# Reading a minibinder's interface with ribosomal protein uL13

The target is large ribosomal subunit protein uL13 from the Parcubacteria group, possibly a single domain of it.

Target sequence: MEYTIDAASKILGRLATEVADLLQGKNDPRFDPARHSGNRVTVRNTDRMRTTGRKSKQKLYRHHSGYPGGLKEESLERLQKRDSRLVLKHAVNGMLPKNRLRALMLKNLTLLKQQS

Starting design, a 93-residue minibinder: PSKEEGLDFLINVLSKYQDKVEEGKGVDQDLLQKLNEIAFSLFDALAESDEAFDEALGSYSLEELEKVQEDAGEQAPDAKEDADAFIDFVKSQ

Predicted complex (target, then binder):
Amino acid sequence: MEYTIDAASKILGRLATEVADLLQGKNDPRFDPARHSGNRVTVRNTDRMRTTGRKSKQKLYRHHSGYPGGLKEESLERLQKRDSRLVLKHAVNGMLPKNRLRALMLKNLTLLKQQS
Amino acid sequence: PSKEEGLDFLINVLSKYQDKVEEGKGVDQDLLQKLNEIAFSLFDALAESDEAFDEALGSYSLEELEKVQEDAGEQAPDAKEDADAFIDFVKSQ
């Protein structure tokens, strides 16, 4: 099956989970973790993807100087500005089972920065 | 160059190599997976600390890193400058 997802305004974590589930074939009643589903997923507009809920974090961080998690979020924001595809690929890679099928599933993932 | 700048060279290599995959060109899947592994390992480590970055980088031999970058530059010529810059950064550490 082939799936297309628009990443615009979607939150990274939820989007990555959805992509990983589709690549694994978990949406199919015949799901078998030992078998490559063959599903292909295309994600468009990764440049418009959201990495965090900025409003809530800005408010909280002003009261807690030196928040330890802030370095990781700043690094993700820097990566998003450089190549949004890699941010999503990194997240999906971390959610897929670490087995021989992971590379095959990632091969079926197509990431596009913008809507053509 | 800083650790962030050094990592940026490797991210550029991966980004340019990823462009070749999206263009539908043939790709060495083992090389792509190795590039992803190294880049994301170093990215995660640097997000924790400079010390974690040094430990993660040190887990790879220079020879291994040079081969990966040489192969990447050969297969994606527009990534060669960044691949060379990454190796120079590694040697400076």

Two binder helices lie against a largely helical, basic face of the target. On the first, Asp8 and Asp19 form salt bridges with target arginines, while Ile11 and Leu14 rest on target leucines. On the second, Phe40 and Phe43 cover a stretch running from the target's Ser75 to His90. Every residue named with a number up to 50 is the binder's, and higher numbers are the target's.

All structures and outcomes here are a model's predictions, plausible but untested by experiment. Each design is built on the current lead, initially the starting design, and compared with it.

## Asp44 to Gln

Asp44, on the second helix, hydrogen-bonds to the target's His90. What does a longer, neutral glutamine do here?

Predicted binding is reduced, so the starting design stays. Gln44 only grazes His90, and Phe43 loses contact with Leu76. The extra length probably carries the amide out of hydrogen-bonding position.

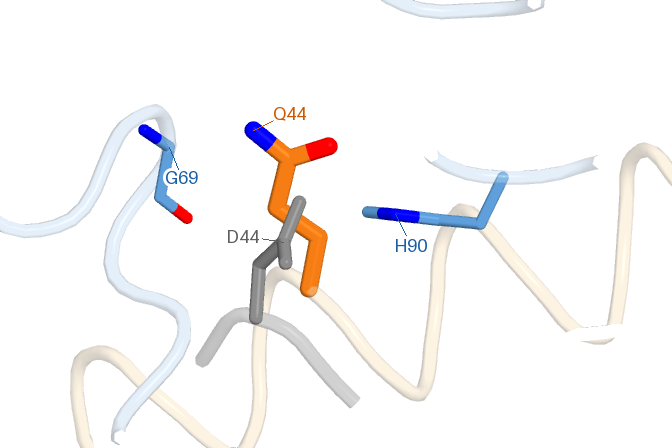
Asp44 to Gln near the target's Gly69 and His90, with the old side chain gray, the new one orange and target residues blue. Each close-up shows one of several predicted models, with close polar atoms joined by dashes; the text follows the consensus of the predictions, so the two can differ.

## Asn36 to Thr

Asn36, also on the second helix, hardly reaches the target's Lys89. How does threonine compare?

Predicted affinity rises, and this design becomes the current lead. Thr36 both hydrogen-bonds to Lys89 and packs against it. A hydroxyl beside a methyl group seems to suit lysine's charged tip and greasy stem.

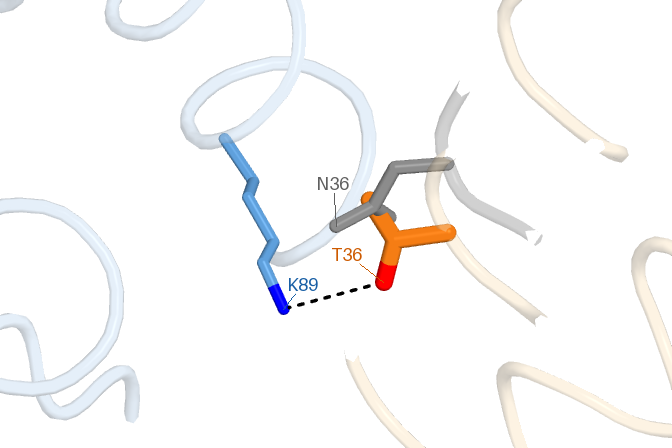
Asn36 to Thr beside the target's Lys89.

## Asp8 to Glu and Asp19 to Glu

Asp8 pairs with the target's Arg78 and Arg82, and Asp19 with Arg85. What happens when both acids grow by one carbon?

The modelled interaction gets much weaker, and the pair is dropped. Glu8 keeps Arg78 and touches Leu79 but loses Arg82, while Glu19 finds no steady partner. The binder shifts, gaining an Asp50–Lys72 salt bridge but losing packing at Ile11, Ser15 and Phe43. Reach apparently matters as well as charge, though either substitution could be responsible.

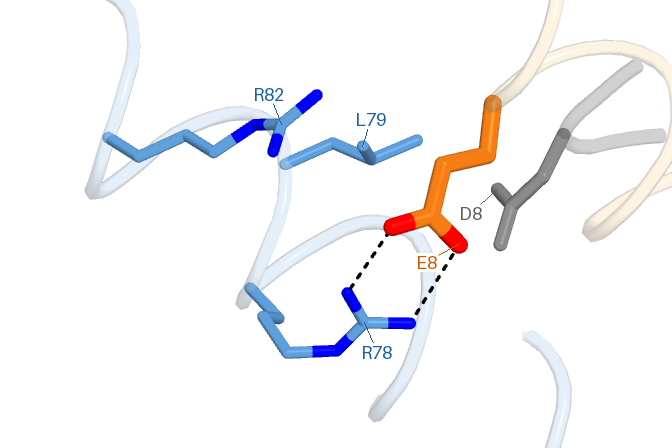
Asp8 to Glu with the target's Arg78, Leu79 and Arg82.

## Ser15 to Asn and Thr36 to Val

Ser15, on the first helix, hydrogen-bonds to the target's Asp83 and makes a backbone hydrogen bond with Arg85. Thr36 holds Lys89. How do asparagine and valine fare in their places?

Predicted affinity falls sharply, and neither is kept. The model cannot place the binder reliably, leaving no new contacts to read. Asparagine may crowd the serine's site, and valine lacks threonine's hydroxyl, but these effects cannot be separated.

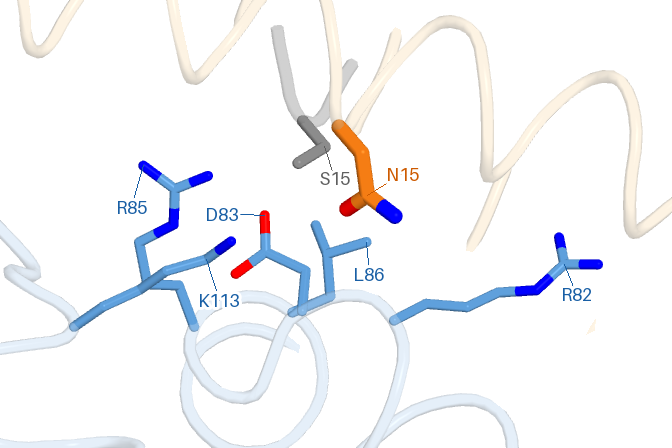
Ser15 to Asn among the target's Arg82, Asp83, Arg85 and Leu86.

## Glu4 to Tyr and Ser15 to Lys

Glu4 leans on the target's Arg78, and Ser15 sits against Asp83. What follows from an aromatic ring at the first site and a positive charge at the second?

Predicted binding is greatly reduced, with no dependable pose, and the current lead stands. Lysine could in principle pair with Asp83, but it may be too long and would face neighboring arginines. Tyr4 may also contribute.

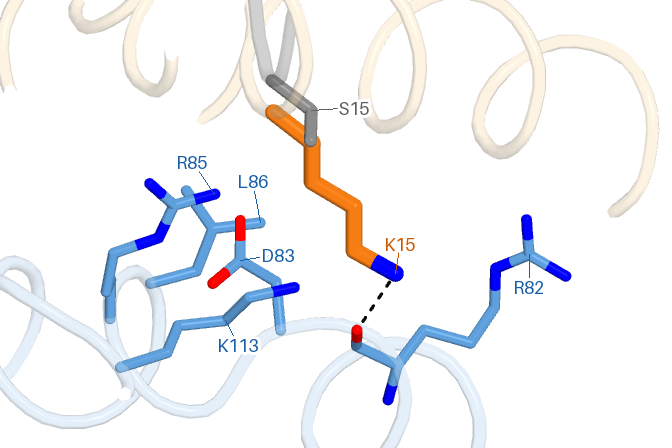
Ser15 to Lys among the target's Arg82, Asp83, Arg85 and Leu86.

## Asp44 to Asn

In the current lead, Asp44 packs against His90 as well as hydrogen-bonding to it. What if its charge goes but its size stays?

Predicted binding is essentially unchanged, so Asp44 remains. Asn44 keeps the hydrogen bond, and Phe40 picks up the target's Asn93. Set beside glutamine, this suggests that length counts for more than charge here.

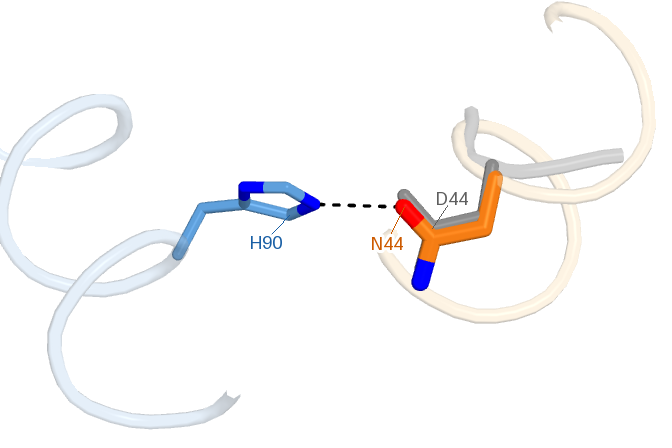
Asp44 to Asn beside the target's His90.

## Phe40 to Glu

Phe40 lies against the target's Lys89 and His90. How does an acid do beside these residues?

The modelled interaction weakens greatly, and the substitution is discarded. Glu40 touches His90 and hydrogen-bonds to Asn93, but lets go of Lys89. One polar bond probably cannot replace a broad nonpolar surface.

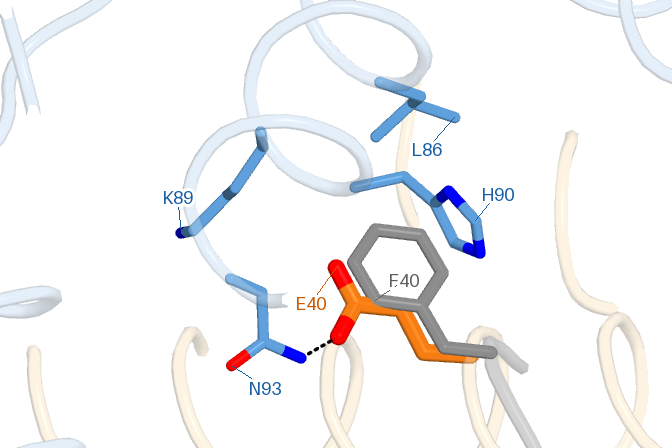
Phe40 to Glu with the target's Leu86, Lys89, His90 and Asn93.

## Leu14 to Ala and Asp19 to Gly

Leu14 packs against the target's Leu86, and Asp19 bridges to Arg85. What comes of trimming both?

Predicted affinity holds about level, and the current lead stays. Ala14 and Gly19 scarcely meet their former partners, but Phe40 gains Leu86 and Asn93, and Gln33 reaches Leu106. Either the lost contacts matter little or the new ones compensate.

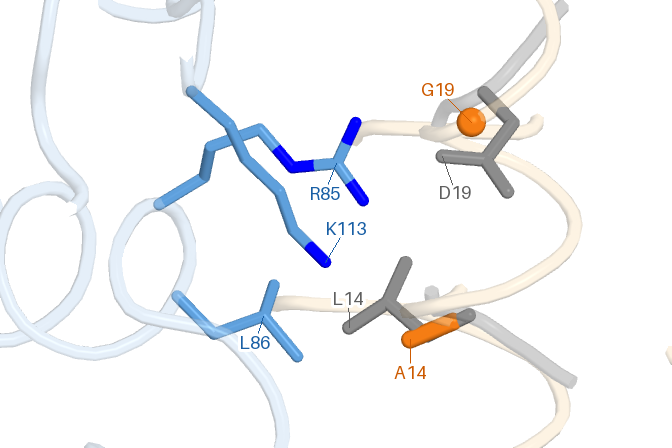
Leu14 to Ala and Asp19 to Gly near the target's Arg85, Leu86 and Lys113.

## Gln18 to Asn

Gln18, on the first helix, rests against the target's Arg85. What does a shorter amide change?

The modelled interaction is about as strong as before, so Gln18 is retained. Asn18 trades the packing for a backbone hydrogen bond with Arg85, apparently an even exchange.

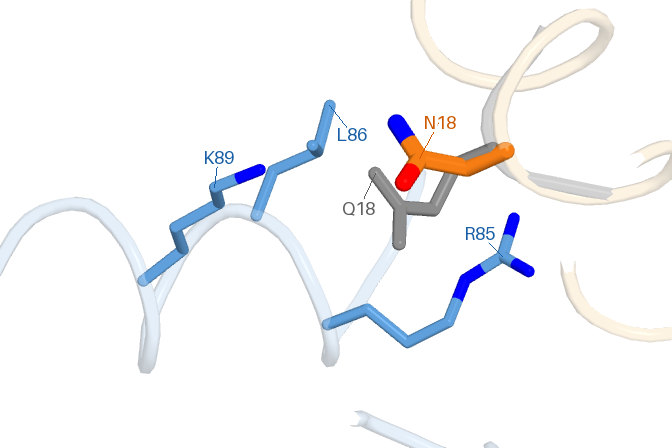
Gln18 to Asn with the target's Arg85, Leu86 and Lys89.

## Gln33 to Glu and Phe40 to Leu

Gln33 touches the target's Ala103, while Phe40 covers Lys89 and His90. How does the binder respond to an acid at 33 and a leucine at 40?

Predicted binding barely moves, and the pair is not adopted. Glu33 still touches Ala103, Leu40 keeps only His90, and Gln18 leaves Arg85. A sizeable nonpolar side chain may be enough at 40, although Glu33 could be masking a cost.

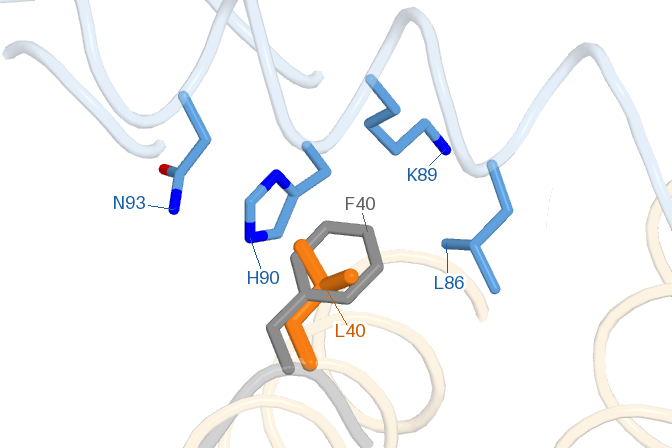
Phe40 to Leu with the target's Leu86, Lys89, His90 and Asn93.

## Phe40 to Ser

What if the ring against Lys89 and His90 gives way to a small serine?

Predicted affinity drops steeply, so Phe40 stays. Ser40 merely brushes His90 and Asn93, and Asp8 loses its salt bridge with Arg78. Serine likely leaves a gap where the ring sat.

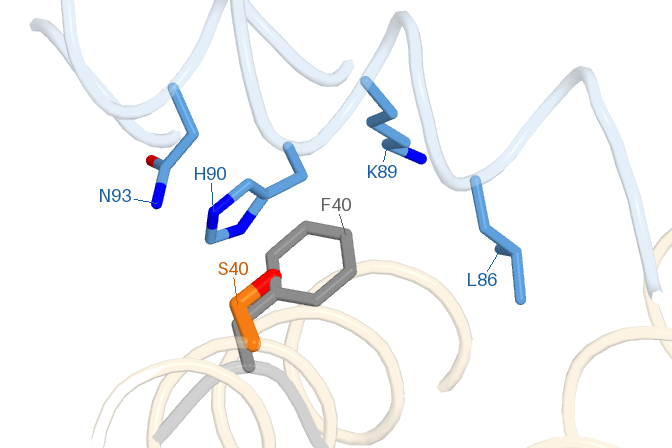
Phe40 to Ser with the target's Leu86, Lys89, His90 and Asn93.

## Phe40 to Asn and Phe43 to Ala

One helical turn beyond Phe40, Phe43 contacts the target's Ser75, Leu76, Leu79 and His90. What happens with both rings replaced?

The modelled interaction is far weaker, and the design is set aside. No convincing pose emerges. The two rings plausibly form the interface's nonpolar core, though their separate shares are not resolved here.

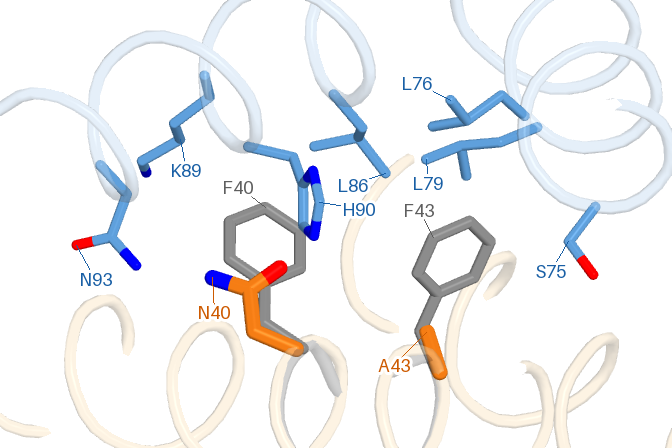
Phe40 to Asn and Phe43 to Ala, laid onto the earlier design's pose, near the target's Leu76, Leu79, Lys89 and His90.

## Asn12 to Ser

Asn12, on the first helix, hydrogen-bonds to the target's Arg82. How does serine compare?

Predicted binding is about the same, and the current lead is kept. Ser12 has no steady partner, while Glu22 gains packing against Arg85. The neutral hydrogen bond seems to contribute little.

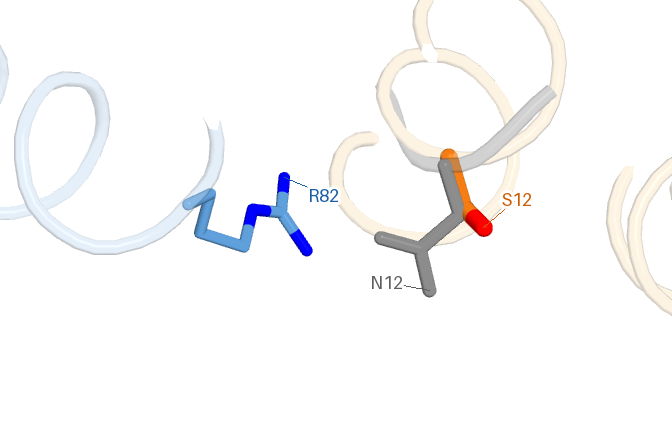
Asn12 to Ser beside the target's Arg82.

## Asn12 to Asp

What if the same amide facing Arg82 becomes an acid of matching size?

The modelled interaction gets stronger, making this design the current lead. Asp12 forms a salt bridge with Arg82, probably because it adds a complementary charge at a reach that already fits.

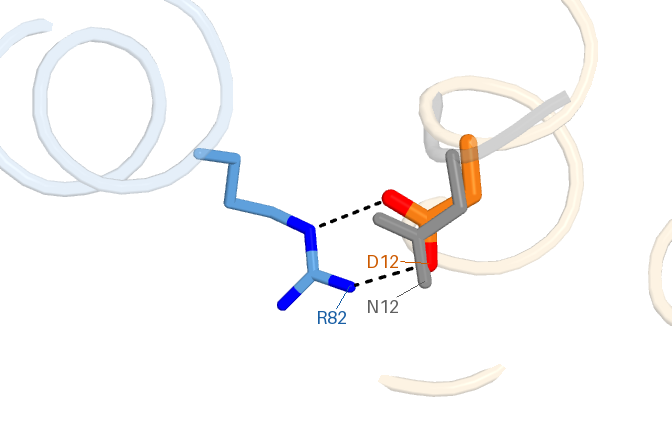
Asn12 to Asp beside the target's Arg82.

## Phe43 to Ser and Glu48 to Met

Phe43 spans Ser75, Leu76, Leu79 and His90, whereas Glu48 only skims the target's Leu71. What do serine and methionine make of these sites?

Predicted affinity falls, and both are left behind. Ser43 hydrogen-bonds to Ser75 but gives up the ring's packing, and Met48 still only skims Leu71. Asp44 and Ala47 also lose packing, while Ile11 gains Arg78 and Asp30 pairs with Lys107. The missing ring is the likelier cause.

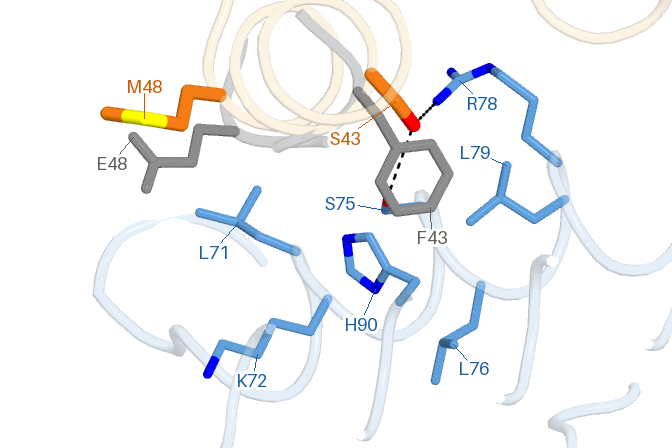
Phe43 to Ser and Glu48 to Met along the target's Leu71, Ser75, Leu76, Leu79 and His90.

## Ser15 to Asn and Leu32 to Glu

Ser15 bonds with Asp83 and Arg85, while Leu32, on the second helix, has only slight contact with Lys89. How does an amide at 15 combine with an acid at 32?

Predicted binding is much reduced, and the current lead is unchanged. The binder's placement is again uncertain. Three designs enlarging Ser15 now share this result, which suggests a tight site, although each carries a second substitution.

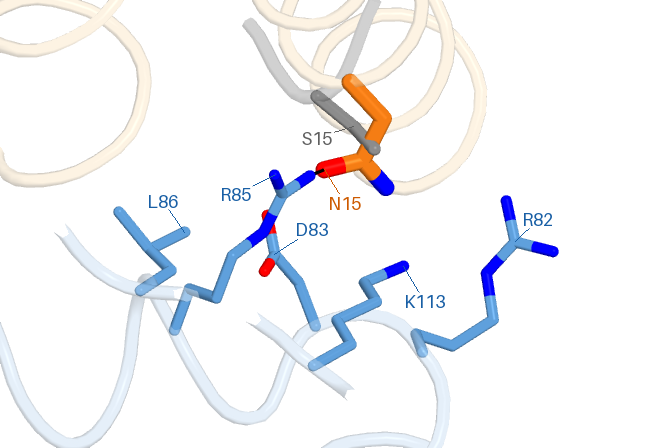
Ser15 to Asn among the target's Arg82, Asp83, Arg85 and Leu86.

## Leu32 to Trp and Phe40 to Tyr

Leu32 hardly meets Lys89, and Phe40 packs against Lys89 and His90. What do larger aromatic side chains do at both positions?

Predicted binding is improved, and both substitutions enter the current lead. Trp32 packs against Lys89 and Lys107. Tyr40 keeps the ring's contacts and adds hydrogen bonds to the backbone of Leu86 and His90. Gln18 gains Leu86, Glu22 trades its Arg85 salt bridge for contacts with Leu111, and Gln29 leaves Lys107. Both rings may help, but neither is tested alone.

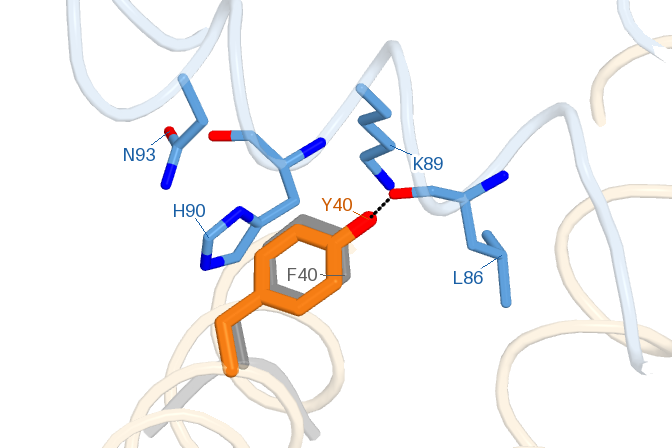
Phe40 to Tyr with the target's Leu86, Lys89, His90 and Asn93.

## The resulting design

The best design overall carries Asn12 to Asp, Leu32 to Trp, Asn36 to Thr and Phe40 to Tyr. Its predicted binding is far stronger than the starting design's, and its interface is modelled with confidence.

Final sequence: PSKEEGLDFLIDVLSKYQDKVEEGKGVDQDLWQKLTEIAYSLFDALAESDEAFDEALGSYSLEELEKVQEDAGEQAPDAKEDADAFIDFVKSQ

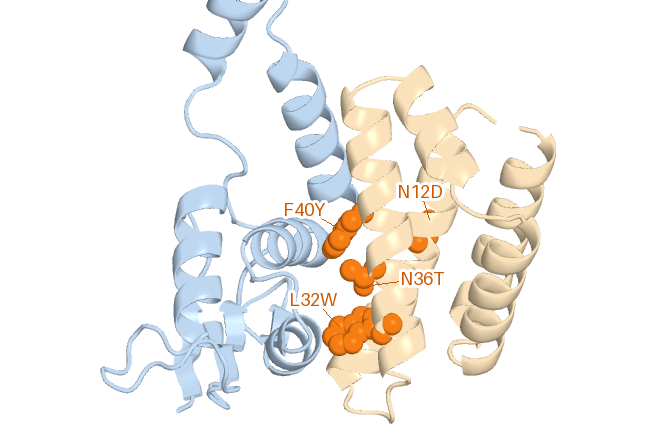
The whole final complex, with the target pale blue, the binder pale orange and side chains that differ from the start as orange spheres.

## What this target wants from a binder

The predictions favor bulky, mostly nonpolar side chains on the second helix: Tyr40 against the target's Lys89 and His90, Phe43 over Leu76 and Leu79, and probably Trp32 against Lys89 and Lys107. Beside them, threonine at 36 suits Lys89, and a short aspartate or asparagine at 44 suits His90.

On the first helix, they favor aspartates at 8 and 12 facing Arg82, and a small serine at 15 against Asp83. Positions 14, 18 and 19 appear more tolerant of shorter side chains.

They disfavor small polar or acidic residues at 40 and glutamine at 44. On the evidence of paired substitutions only, they also argue against removing the ring at 43, enlarging Ser15, or lengthening the acids at 8 and 19 together.